Interviewer: The target is a serine hydrolase family protein from the Patescibacteria group, possibly just one domain of it. Its sequence is: MNQPKNCLVVHGCPGDEESLMDLSERTYTKHWIPWIRRELNARGIPTQVPLLPEPWAPVYEKFKAEFEKYPVNESTILIGHSCGGAFLVRWLGDTKQKIDTLILVAPWKIPDPDKVGRDAYYTYPIDETIPERVGRIVMFTADDEEEDGKKSVEIFHAALGGELIELPGHGHFTMDSMGTDEFPELLSAIL

The starting design is a 64-residue minibinder: SENFWDTLDLTKKQIDSLQDAVQNLHVEVYEKGGLTVDNPKAQDIIKEFGLTDEQFETVISYVV

In silico complex, binder last:
Amino acid sequence: MNQPKNCLVVHGCPGDEESLMDLSERTYTKHWIPWIRRELNARGIPTQVPLLPEPWAPVYEKFKAEFEKYPVNESTILIGHSCGGAFLVRWLGDTKQKIDTLILVAPWKIPDPDKVGRDAYYTYPIDETIPERVGRIVMFTADDEEEDGKKSVEIFHAALGGELIELPGHGHFTMDSMGTDEFPELLSAIL
Amino acid sequence: SENFWDTLDLTKKQIDSLQDAVQNLHVEVYEKGGLTVDNPKAQDIIKEFGLTDEQFETVISYVV
């Protein structure tokens, strides 16, 4: 297959407080995401970051409608951060889409008890046949991730397999936790 | 391969700035009809970075 690779990065879900922030101040498309986008684009891999609607109150069908505006094929690399990882896994199960690589960065699967709608968003069954349609699966977690985050990645890894990489001091893979917008381990996993 | 970014007469720093400017504008206009080449702020970016409309549309396809 000579089809050129492309990449989509699906951001995480913030708290309700970000719904009131100016769009330029919202954090969920920041962290390491602009950095990996620039690095991959510079290497000739078009990398786009869909802006999912109202991510503080995630609704799968609304995310799906926006995400499907972007090209996905068997040469595509999909990267999901936190709730974006949960979206991608559900989407791949629902659509049976073949892709090149799935990368989950601190993926989340356990509903926050204090947040409306999160139970419905997270409680889907994982399609364990996804590895038959995805060339490579990589999951990142951190030694200092929250308990529910640690449990979440274990759920995904048990269901899907793939390479599990634990990094020191990355927390939930946010700017505050990492202290940098650079994520060289992610770039290395792609190249 | 020819890398699209290499076809622009821009430094790495300028290319990084261009991508960020396009992403920021995309976020700003997301709920207002989306990013188009004829948006006045898009035309400001095109002028600042010395792009053609066609080059800017290619940047959009990479970034947003």

What is the site like?

Designer: On the target, it includes a helical stretch carrying R37, R38, E39, N41 and A42, the loop from G44 to L51, and nearby E66 and Y70. Every structure and outcome here is computed, with nothing measured in an assay. Each step mutates the template, meaning the best binder so far, and is compared with it.

Interviewer: We begin with Q19E and D20N, in the binder's first helix. What happens?

Designer: The design ranks lower. The pair shifts a negative charge along by one residue, but neither this variant nor the start has a reliable predicted placement on the target, so contacts can't explain the drop.

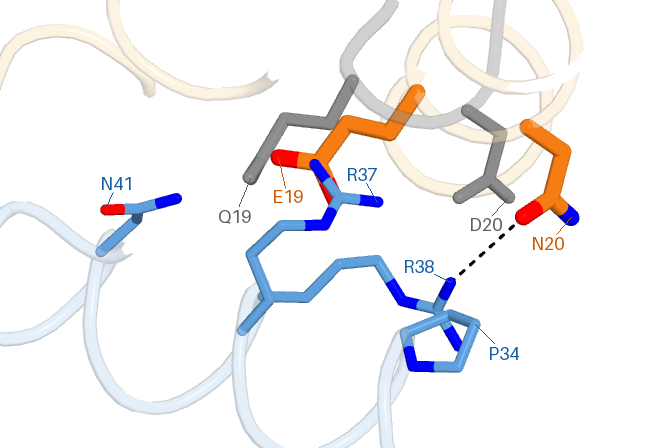
Q19E and D20N near target P34, R37, R38 and N41, with old side chains gray, new ones orange and target residues blue. In every panel, a dashed line is a polar contact in that particular model; a bond that most other predictions lack is treated as absent in the text.

Interviewer: What about D20S, with Y62W in the third helix?

Designer: The ranking is essentially unchanged. Removing an acid and enlarging an aromatic ring leaves the binding mode uncertain, and the start remains the template.

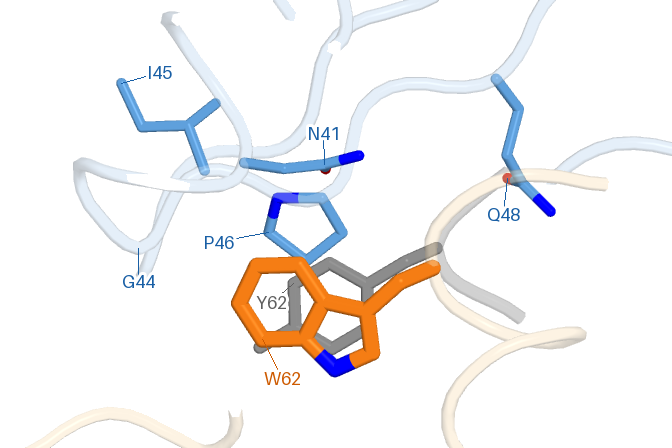
Y62W with target N41, G44, P46 and Q48.

Interviewer: And K12E in the first helix, with V64I at the C-terminus?

Designer: That ranks lower. One mutation reverses a charge and the other adds a little bulk, but without a dependable pose I can't blame either.

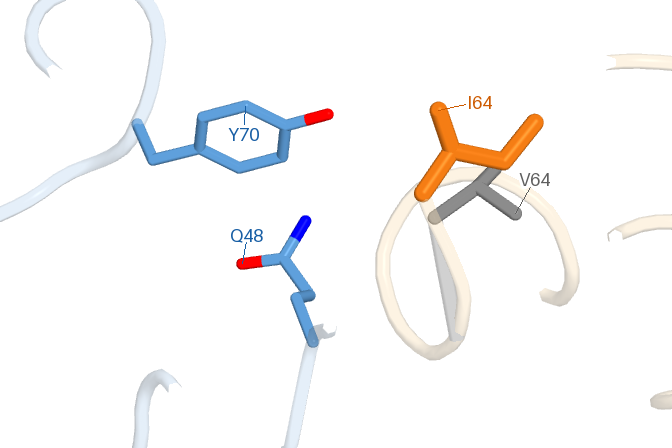
V64I with target Q48 and Y70.

Interviewer: How about N3L in the N-terminal loop, plus D16E and V27A in the first helix?

Designer: They also rank below the template. An amide turns hydrophobic, an acid lengthens and a valine shrinks, with no trustworthy interface to interpret.

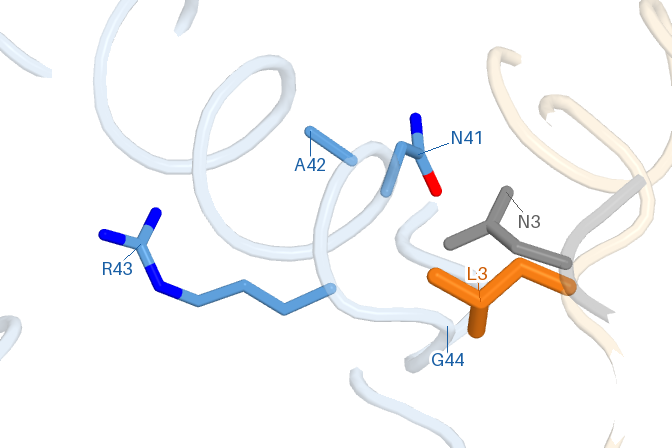
N3L with target N41, A42, R43 and G44.

Interviewer: Suppose Q19E is paired with D20Y?

Designer: Lower again, and the placement is still unresolved. Both designs with Q19E fall back, though each also loses D20, so the cause is open.

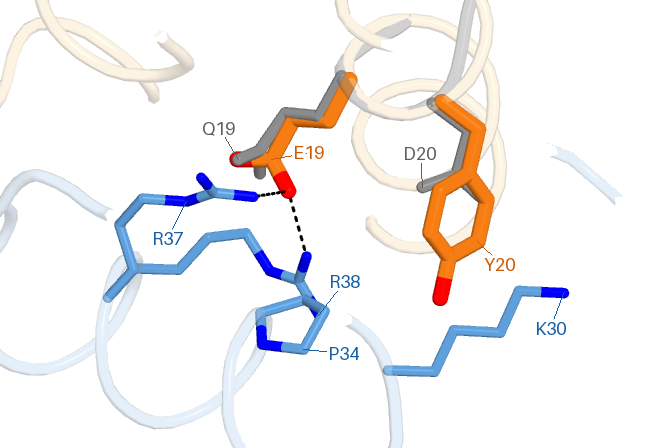
Q19E and D20Y with target P34, R37 and R38, the old binder laid onto the new pose.

Interviewer: What do D20W and, in the third helix, I60L do?

Designer: They lower the ranking. A large ring replaces the acid and a hydrophobic side chain changes shape, yet no clear docking emerges. We keep the start.

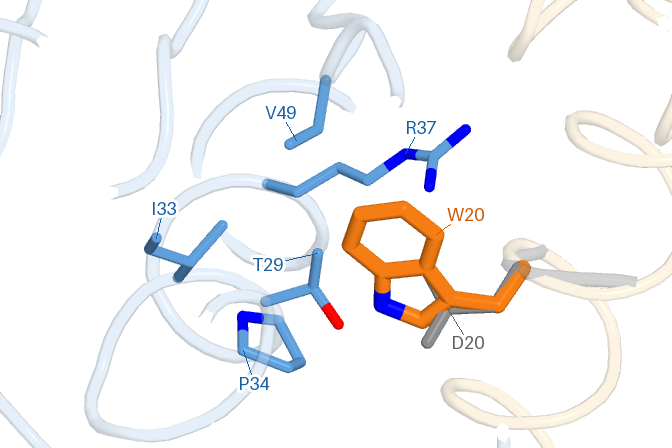
D20W with target T29, P34, R37 and V49, the old binder laid onto the new pose.

Interviewer: Now Y30H in the first helix and Y62L in the third?

Designer: This design ranks far higher and becomes the template. The binder now has a well-defined predicted position. Its H30 rests against target L51 and hydrogen-bonds to target E66. Its L62 lies on target P46, and its backbone pairs with that of target T47. Histidine offers a compact ring with polar nitrogens, and leucine suits proline's nonpolar face. Smaller side chains may let the binder settle, but the credit belongs to the pair.

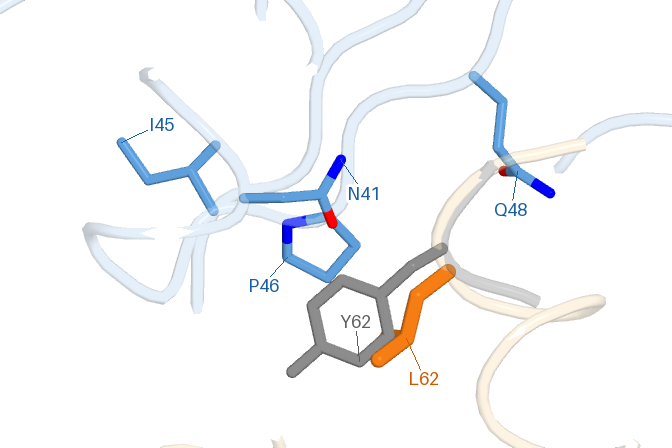
Y62L with target N41, I45, P46 and Q48.

Interviewer: From there, what about D16Y, Q19M and I60V?

Designer: The result ranks far lower. Like D16, the binder's Y16 touches target R38, and it adds contact with target A42 and a hydrogen bond to target E39. M19 keeps the glutamine's contact with target R38 and reaches target N41, while position 60 only grazes target Q48 either way. Those gains don't explain the fall. Losing an acid beside an arginine is one possibility.

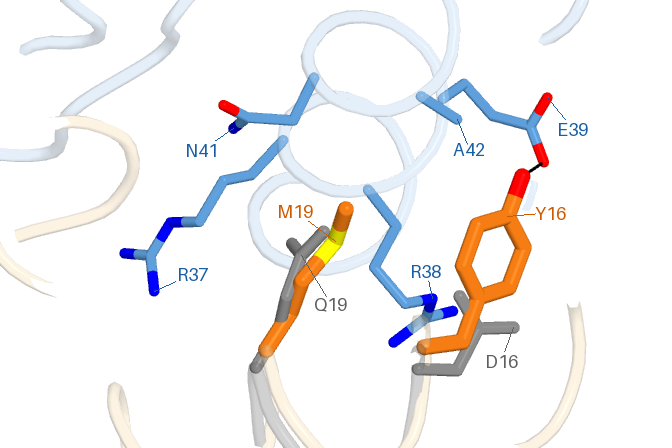
Q19M and D16Y with target R37, R38, E39, N41 and A42.

Interviewer: And N3P, with S61T and L62F in the third helix?

Designer: Far lower, and the pose becomes uncertain. In the template, N3 hydrogen-bonds to the backbone of target A42 and touches target G44, while S61 makes a backbone hydrogen bond with target Q48. Proline can't donate a hydrogen bond, threonine adds a branch, and phenylalanine puts a ring back beside target P46. Any of these could disturb the fit.

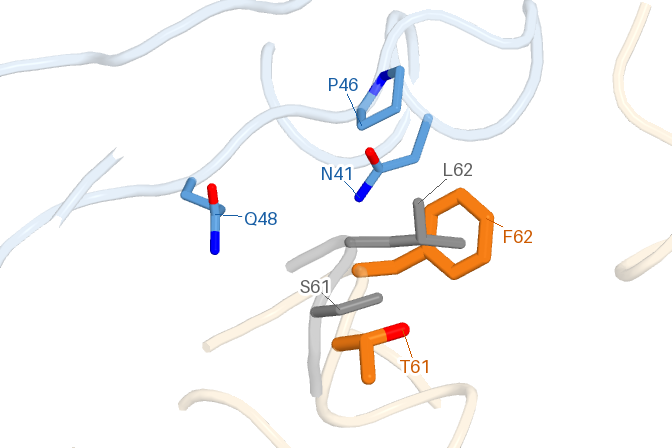
L62F and S61T with target N41, P46 and Q48.

Interviewer: What if D16F accompanies Q19M?

Designer: The ranking drops a long way. Both original residues lie against target R38, and the variant has no reliable placement. Both rings tried at 16 remove a negative charge, which may matter, but both come with Q19M, so neither is isolated.

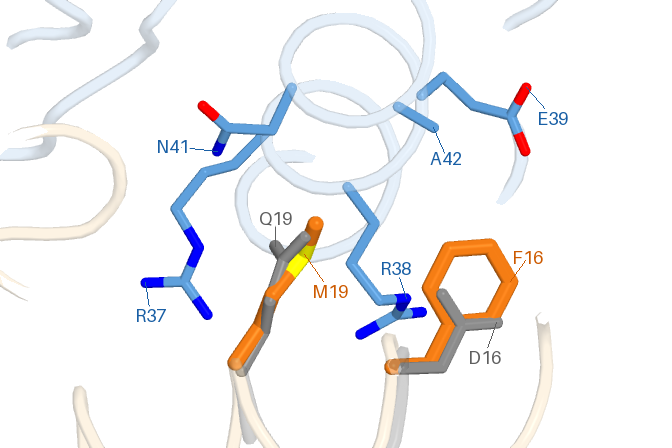
Q19M and D16F with target R37, R38, E39, N41 and A42.

Interviewer: How do Q19K and V63I, in the third helix, fare?

Designer: They rank much lower, and the docking loses definition. Lysine would bring a positive charge to where Q19 meets target R38, plausibly causing repulsion. The binder's V63 brushes target R37, N41 and T47 through V49, so isoleucine might also crowd that spot.

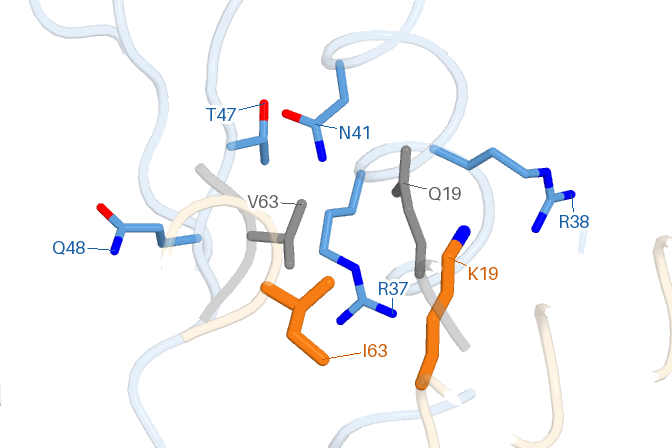
V63I and Q19K with target R37, R38, N41, T47 and Q48.

Interviewer: What about Q19F and Q23S, a helical turn apart?

Designer: This pair lands far lower too, with no convincing pose. The template's Q23 leans on target R37 and hydrogen-bonds to it. Serine may be too short to do so, and a rigid ring at 19 may sit poorly against target R38.

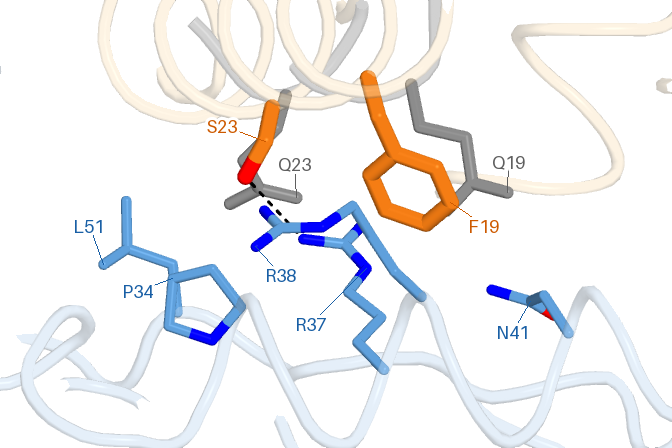
Q19F and Q23S with target P34, R37, R38, N41 and L51.

Interviewer: And N3A, Q23R and H30F together?

Designer: They rank far below the template, and the placement is unclear. Alanine lacks the amide of N3, arginine would face target R37 with a like charge, and phenylalanine can't make the histidine's hydrogen bond to target E66. I can't separate these possible costs.

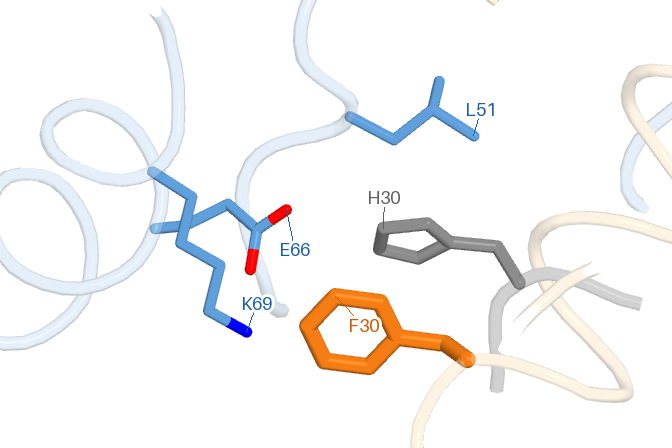
H30F with target L51, E66 and K69.

Interviewer: What comes of W5F in the N-terminal loop, with Q23Y and N24D?

Designer: The design ranks higher and is the new template. The binder's Y23 gives up the hydrogen bond to target R37 but still lies against it, and now also touches target V49 and hydrogen-bonds to its backbone. Tyrosine seems to suit this spot, offering both a flat face and a far-reaching hydroxyl. F5 stays against target N41 without tryptophan's hydrogen bond to that backbone, and position 24 has no lasting target contact before or after. The binder's Q19 also gains hydrogen bonds to target N41 and the backbone of target R38. No single mutation can claim the gain.

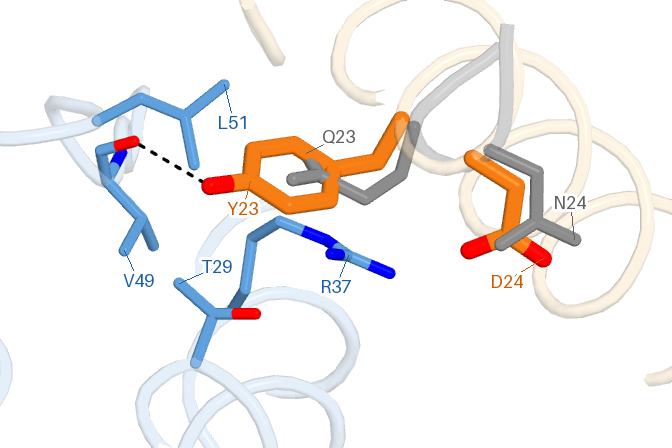
Q23Y and N24D with target T29, R37, V49 and L51.

Interviewer: And I15F with Q19M, both in the first helix?

Designer: Together they rank higher and are carried forward. Where I15 had no persistent contact, F15 reaches target N41 and A42. M19 loses the glutamine's hydrogen bonds but stays against target R38 and N41, and the binder's D16 gains a salt bridge to target R38. Broader nonpolar contact and that charge pair may outweigh the loss. Q19M also appeared in designs that fell sharply, so its effect can't be read apart from its partners and template.

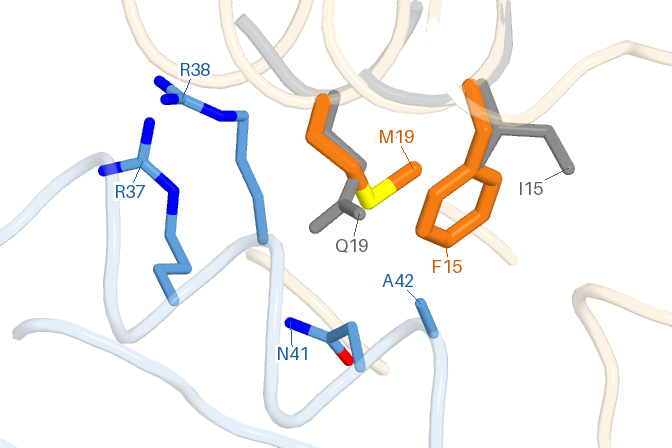
Q19M and I15F with target R37, R38, N41 and A42.

Interviewer: Which design is best overall?

Designer: That one, carrying W5F, I15F, Q19M, Q23Y, N24D, Y30H and Y62L. It ranks far higher than the start, with a confidently predicted interface: SENFFDTLDLTKKQFDSLMDAVYDLHVEVHEKGGLTVDNPKAQDIIKEFGLTDEQFETVISLVV

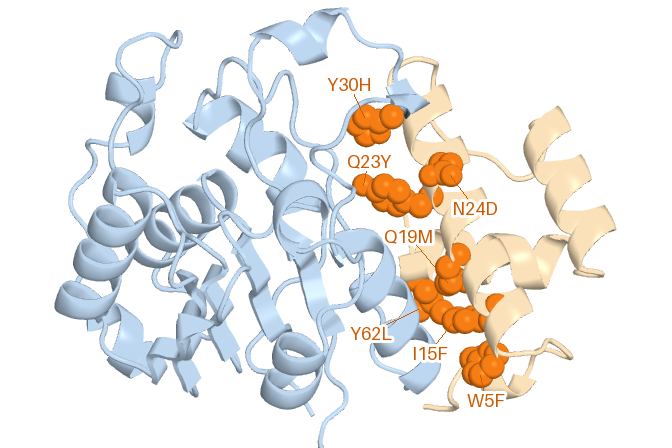
The whole final complex, target pale blue and binder pale orange, with side chains that differ from the start as orange spheres.

Interviewer: So what does this target want from a binder?

Designer: The predictions favor a first helix with complementary charges. The binder's D16 pairs with target R38, though it also sits near the like-charged target E39. D20 pairs with target R37 and R38, and K12 with target E39. Nonpolar F5, F15 and M19 cover target N41 and A42 between them, Y23 spans target T29, R37 and V49, and H26, V27 and H30 gather around target L51.

At the ends, they favor the binder's N3 bonding to the backbone of target A42, a leucine at 62 on target P46, and backbone hydrogen bonds from S61 and V64 to target Q48 and Y70.

They argue against giving up the acids at 16 and 20, placing positive charges at 19 or 23, replacing N3, or putting large rings at 30 and 62. Each warning rests on combined mutations, so treat it as an inference.